# Designing a minibinder for a YtkA-like domain

The site on this YtkA-like domain-containing protein from Acetobacter poses a mixed chemical problem. Its strands offer backbone hydrogen bonds and hydrophobic side chains, interspersed with charged and polar groups that are costly to bury without a partner. An 89-residue minibinder has to accommodate them all at once.

Target sequence: MADFTFKRGTTFLITCIVQDRTGVPVDLGRVRVAADLRDAQNTLIAPLEASVVPDQPGTYTLAYPGDTSGWPLTVLRTDVQFTDLDGTIMQTQTITIAVVDRVTQ

Starting binder: SEEEEVEEILKEFVKQVRKIAKKKGYPKVEIGVEVEYDEDGELESVTINIMLEDEKDDQRLIAVPNEFDPGEGKRALKNLAKRILRVLQ

The binder begins with its third strand paired to the target's backbone at Thr15 and Ile17, and its second strand and second helix touching nearby side chains. All structures here are computed, and so are the outcomes drawn from them; nothing is measured. Each candidate is built on, and compared with, the working design, meaning the best so far. Edits are always in the binder.

## 1. What does Asp69 to Glu do in the loop?

The binder's Asp69 rests against target Arg21 and forms a backbone hydrogen bond with it. With the longer acid, predicted binding is unchanged. Glu keeps these contacts and adds a salt bridge to Arg21, perhaps too exposed to water to count for much.

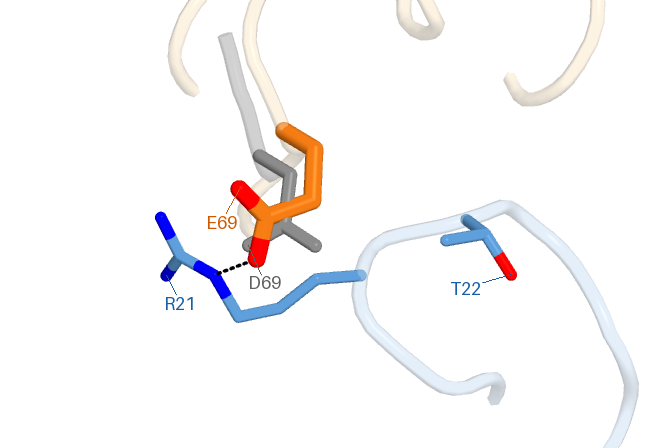
Asp69 to Glu beside target Arg21 and Thr22, with the old side chain gray, the new one orange and target residues blue. Each close-up shows one of several predicted models, with close polar atoms joined by dashes; the text follows the consensus of the predictions, so the two can differ.

## 2. How does the second strand respond to Asn49 to Tyr?

Asn49 lies against the target's Phe4. The edit is predicted to destabilize the complex. Tyr touches more of the target, reaching Asp3 and Ile95 as well, but the ring may crowd this spot or shield Asp3 from water. Binder Lys28 also ends up near the like-charged target Lys7.

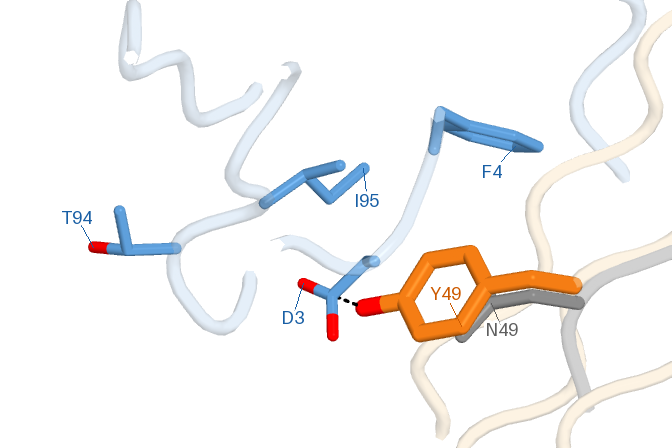
Asn49 to Tyr with target Asp3, Phe4, Thr94 and Ile95.

## 3. What follows from Pro70 to Ser?

Pro70 sits in the binder's loop without any lasting target contact. Predicted binding is reduced. Ser makes no lasting contact either, so the explanation is probably indirect: proline restricts the backbone and may hold the neighboring residues in shape.

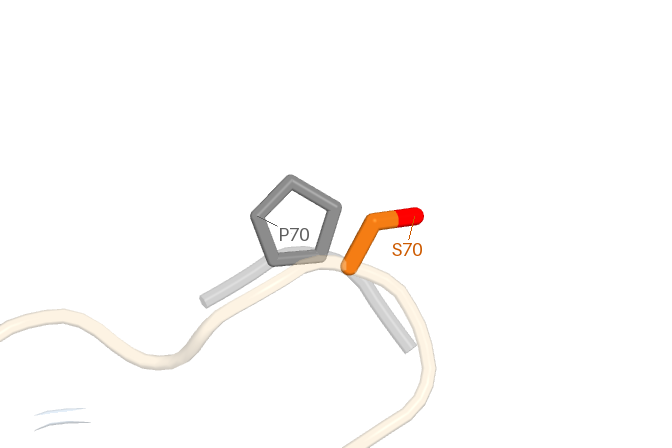
Pro70 to Ser, with no target residue near enough to draw.

## 4. What happens to the third strand with Glu67 to Gln?

Glu67 forms a salt bridge with target Arg21. Removing its charge leaves predicted binding about the same. Gln hydrogen-bonds to that arginine instead, suggesting that a neutral polar partner serves equally well.

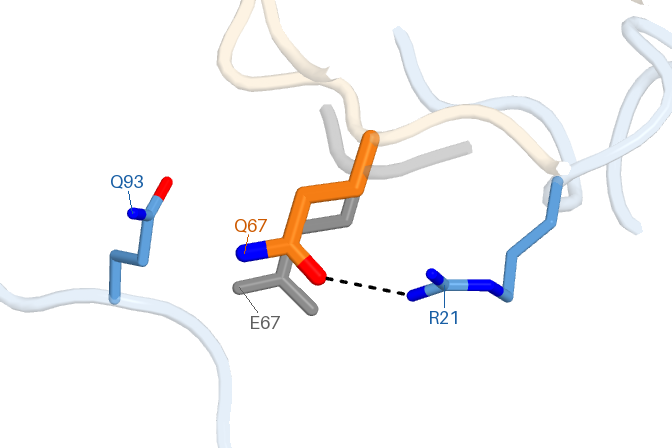
Glu67 to Gln near target Arg21 and Gln93.

## 5. What does Asn79 to His bring to the second helix?

Asn79 only grazes the target's Gln19 and Gly23. The candidate shows no real change in predicted binding. His hydrogen-bonds to target Gln19 and the Gly23 backbone and leans on Pro25, but these bonds may simply replace ones to water.

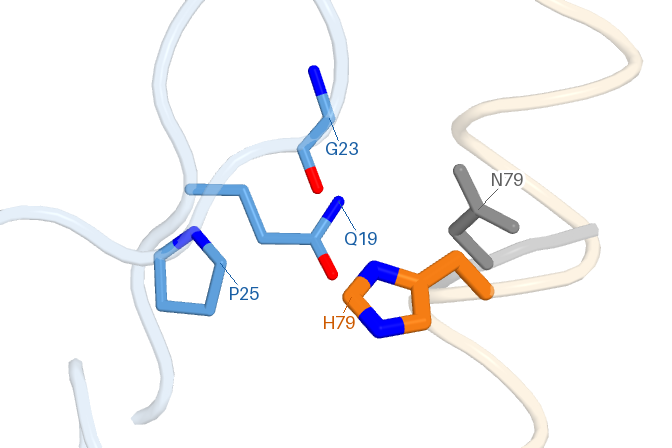
Asn79 to His with target Gln19, Gly23 and Pro25.

## 6. How does Glu53 to Asn fare?

Glu53, on the second strand, forms a salt bridge with target Lys7. This edit is predicted to destabilize the complex. Shorter and uncharged, Asn loses steady contact with the target, and the missing ion pair is the likely cause.

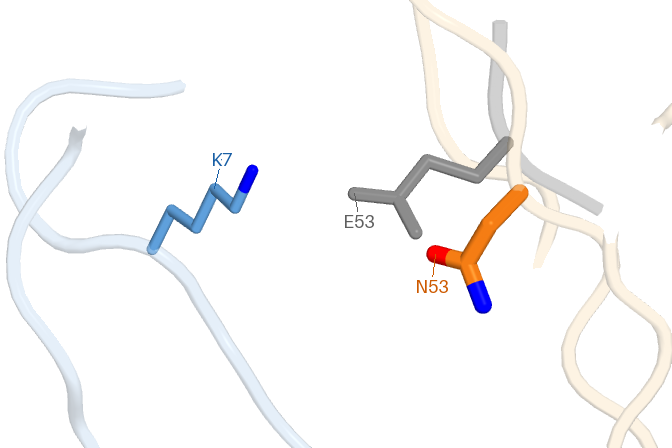
Glu53 to Asn beside target Lys7.

## 7. What is the effect of Glu67 to His?

A ring now replaces the acid that pairs with target Arg21. Predicted binding is essentially unchanged. His only brushes the target's Asp20, Arg21 and Gln93, while binder Asp69 takes up a salt bridge to Arg21. As with Gln, the charge at 67 looks dispensable, possibly because a neighbor can stand in.

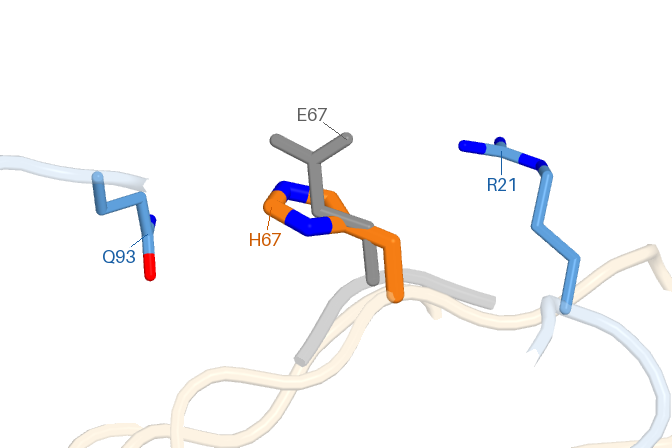
Glu67 to His near target Arg21 and Gln93.

## 8. What comes of Ile50 to Leu, Asn66 to His and Arg83 to His?

Ile50 grazes target Phe4, and Asn66 grazes target Ile17, Gln19 and Asp20. From the second helix, Arg83 hydrogen-bonds to the target backbone at Val18, Pro57 and Gly58, and contacts Gln19 and Pro25. Together the edits sharply reduce predicted binding.

Leu50 stays peripheral and His66 settles against target Gln19. His83 bonds to target Gln19, Thr59 and the Pro57 backbone, but loses the backbone bonds to Val18 and Gly58. Arginine's reach and forked hydrogen-bonding tip may be hard to replace, though no edit is isolated here.

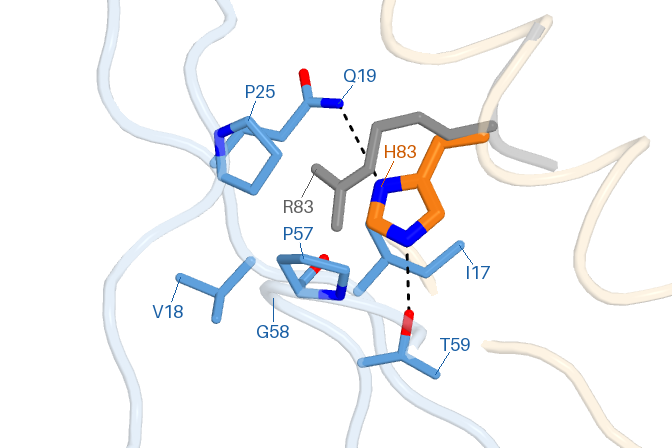
Arg83 to His among target Ile17, Val18, Gln19, Pro25, Pro57, Gly58 and Thr59.

## 9. How do Ile50 to Val, Gln59 to Gly and Asp69 to Asn combine?

Ile50 lightly touches target Phe4, Gln59 on the third strand skims target Thr5, Phe6 and Lys7, and Asp69 lies along target Arg21. The set is predicted to destabilize the complex severely. Val50 and Asn69 keep the old contacts, and Gly59 has none that persist. So small a shift does not explain the loss; glycine and the smaller valine might loosen the binder's own sheet.

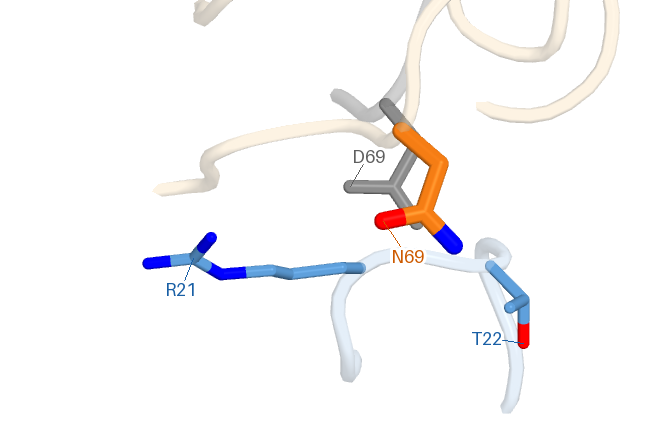
Asp69 to Asn beside target Arg21 and Thr22.

## 10. What does Ile84 to Arg do on the second helix?

Ile84 presses against target Ile17, as do binder Val64 and Val87. Predicted binding falls steeply, and the candidate cannot be placed reliably on the target. A long, charged side chain probably has no comfortable place in this hydrophobic cluster.

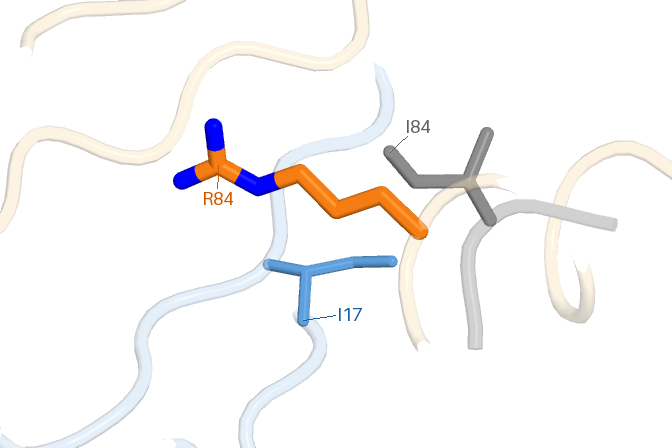
Ile84 to Arg beside target Ile17.

## 11. How does the loop take Asp69 to Gln?

Asp69 meets target Arg21 through both backbone bonding and packing. With Gln, predicted binding holds level. Both contacts survive and Gln also touches target Thr22, while binder Glu67 loses its salt bridge. Asp, Glu and Gln all seem to serve, plausibly because the backbone bond needs no particular side chain.

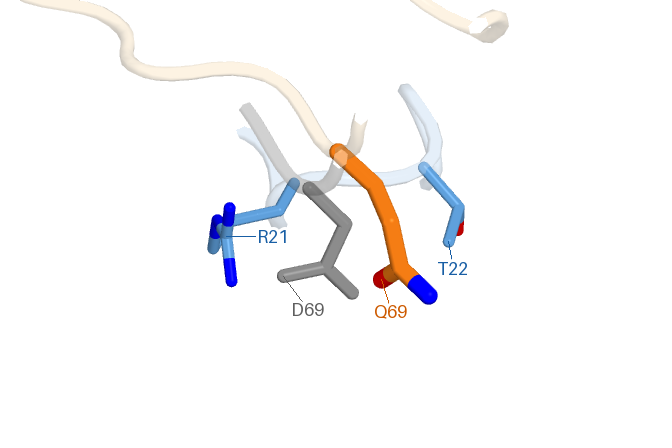
Asp69 to Gln beside target Arg21 and Thr22.

## 12. What results from Ala63 to Gly, Glu72 to Leu and Arg83 to Glu?

Ala63, on the third strand, touches target Phe4 and pairs with the Thr15 and Ile17 backbone. On the second helix, Glu72 rests on target Thr22 and Arg83 makes its network of backbone bonds. The combination reduces predicted binding.

Leu72 still touches target Thr22, but Gly63 retains only the Thr15 bond. Glu83, unable to donate hydrogen bonds to carbonyls, merely grazes target Ile17, and binder Val87 loses contact there. Either weaker strand pairing or the lost arginine network could be responsible.

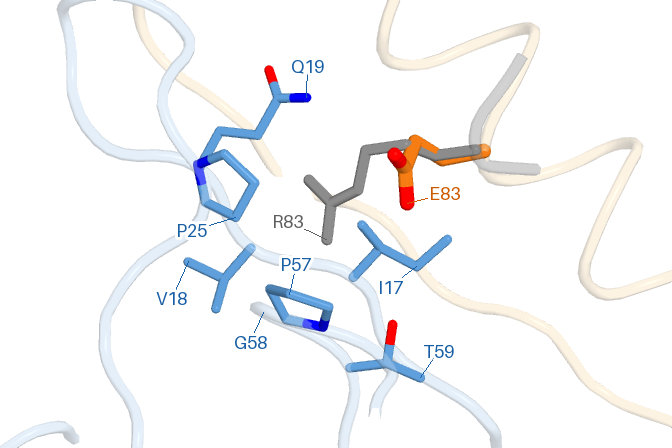
Arg83 to Glu among target Ile17, Val18, Gln19, Pro25, Pro57, Gly58 and Thr59.

## 13. What changes with Leu61 to Met?

Leu61, on the third strand, sits against target Phe4 and Ile14 and bonds to the Thr15 backbone. The edit is predicted to stabilize the complex, and this candidate becomes the working design. Met keeps those contacts and reaches target Phe12, so its longer, unbranched chain probably fits the hydrophobic patch better. Nearby, binder Gln59 gains hydrogen bonds to the target backbone at Thr5 and Lys7.

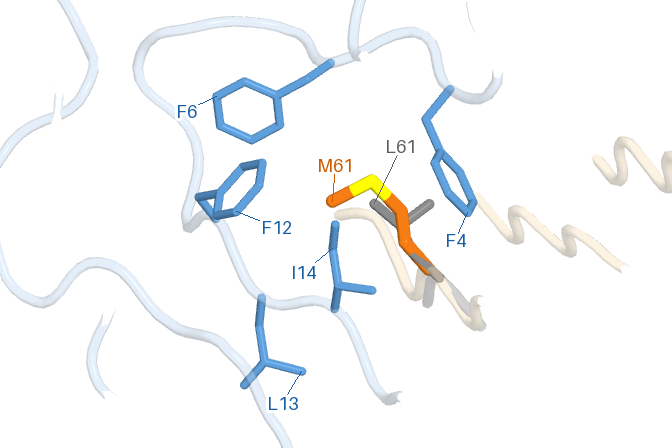
Leu61 to Met with target Phe4, Phe6, Phe12, Leu13 and Ile14.

## 14. Where does Glu53 to Gln lead?

In the working design, Glu53 both lies against target Lys7 and forms a salt bridge with it. Predicted binding is reduced. Gln hardly touches the lysine, and binder Gln59 loses its contact with target Phe6 and its bond to the Lys7 backbone. Since Gln matches Glu in length, this and the Asn result point to charge as the useful feature.

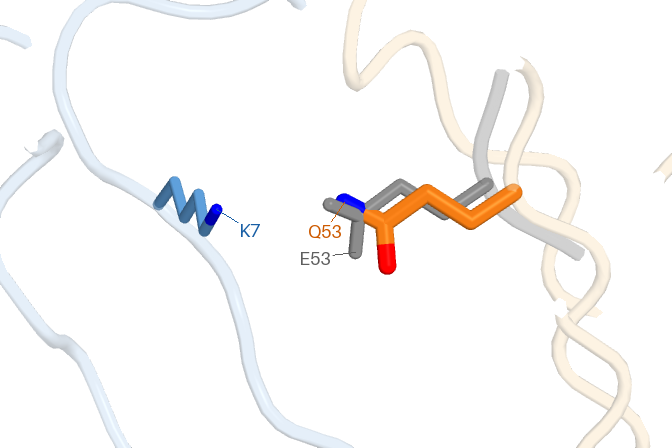
Glu53 to Gln beside target Lys7.

## 15. What do Ile50 to Thr, Glu53 to Pro and Glu67 to Arg do together?

Ile50 grazes target Phe4, while Glu53 and Glu67 pair with target Lys7 and Arg21 respectively. The edits are predicted to destabilize the complex greatly.

Thr50 remains marginal, Pro53 loses target Lys7, and Arg67 puts positive charge near target Arg21. Binder Asp57 also lets go of Lys7, and Ala63 loses its backbone bond to target Ile17. Lost ion pairs, repulsion and a proline distorting the strand could all contribute.

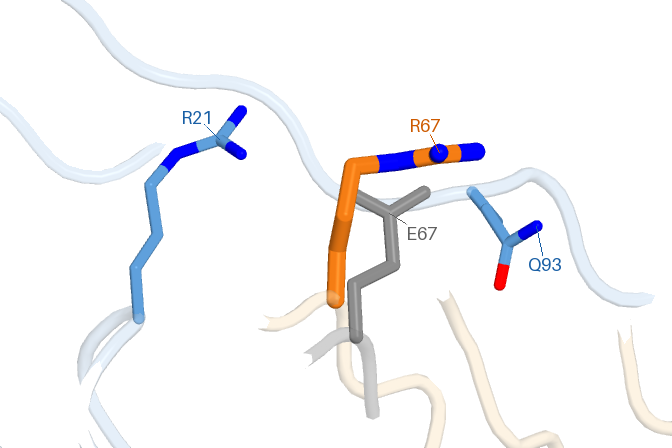
Glu67 to Arg near target Arg21 and Gln93.

## 16. How do Asp57 to Trp, Ala76 to Asn and Leu80 to His fare?

Asp57, on the third strand, forms a salt bridge with target Lys7. On the second helix, Ala76 skims target Gln19 and Gly23, and Leu80 rests on Gln19. Predicted binding is greatly reduced. No trustworthy arrangement of the complex emerges, so new contacts cannot be read. Losing an acid beside the lysine and crowding the helix face are both plausible causes.

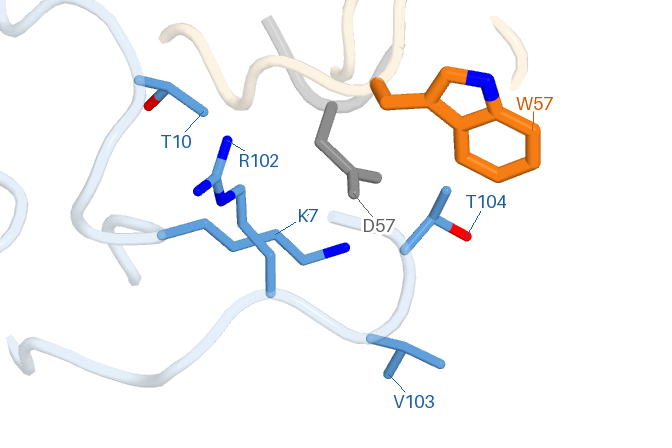
Asp57 to Trp, laid onto the earlier design's pose, near target Lys7, Thr10, Arg102, Val103 and Thr104.

## 17. What follows from Arg18 to Lys, Pro65 to Asp and Asp69 to Glu?

Arg18, on the first helix, has no lasting target contact. Pro65, on the third strand, touches target Gln93, and Asp69 now has a salt bridge to target Arg21 alongside its packing and backbone bond. Predicted binding is greatly improved, and all three edits are carried forward.

Lys18 stays clear of the target, Glu69 preserves the Arg21 contacts, and Asp65 adds a hydrogen bond to Gln93. Binder Asn66 and Val87 gain contact with target Gln19 and Thr15 respectively, while Glu72 leaves Thr22. Asp69 to Glu made no difference alone earlier, so Asp65 is an appealing explanation, supplying a polar partner and perhaps relaxing the strand. No candidate isolates it, however.

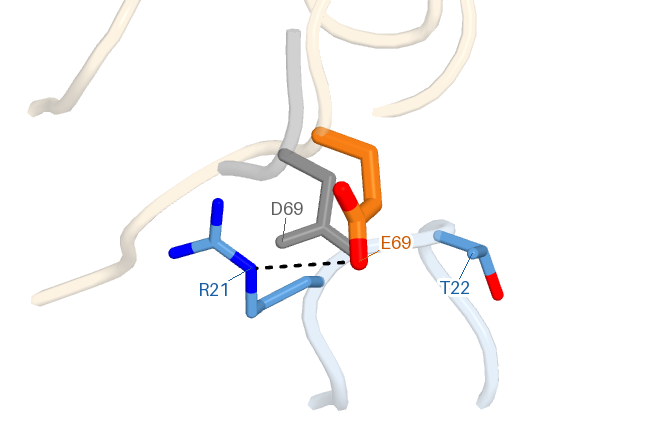
Asp69 to Glu beside target Arg21 and Thr22.

## What this target wants from a binder

The best design carries Arg18 to Lys, Leu61 to Met, Pro65 to Asp and Asp69 to Glu. Its interface is modelled with confidence, and its predicted binding is far better than the starting binder's.

Final binder: SEEEEVEEILKEFVKQVKKIAKKKGYPKVEIGVEVEYDEDGELESVTINIMLEDEKDDQRMIAVDNEFEPGEGKRALKNLAKRILRVLQ

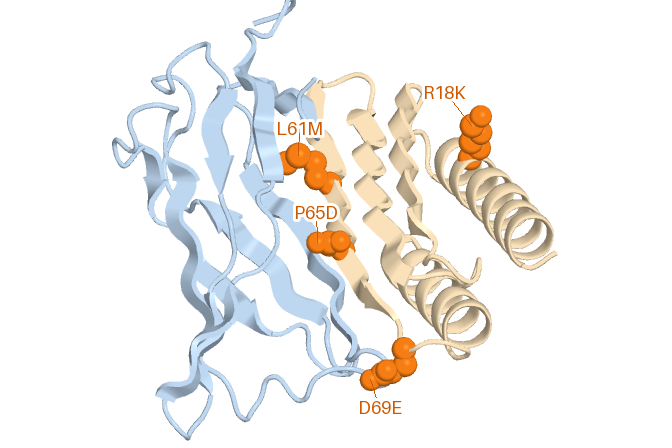
The final complex, with the target pale blue, the binder pale orange and side chains that differ from the start as orange spheres.

The predictions favor a third strand paired with the target's Thr15 and Ile17 backbone through binder Met61 and Ala63, with methionine reaching target Phe4, Phe12 and Ile14. They favor hydrophobic side chains around target Ile17, notably Ile84, supported by Val64 and Val87. Target Lys7 calls for an acid at binder position 53, with Asp57 alongside.

On evidence from combined edits only, they also favor Arg83 facing the target's backbone carbonyls and Asp65 beside target Gln93. Near target Arg21 there is more freedom: position 67 accepts Glu, Gln or His, and position 69 accepts Asp, Glu or Gln.

The predictions argue against arginine at 84, a neutral amide at 53, tyrosine at 49 and serine in place of Pro70. More tentatively, they discourage glycine or proline within the strands and positive charge facing target Arg21.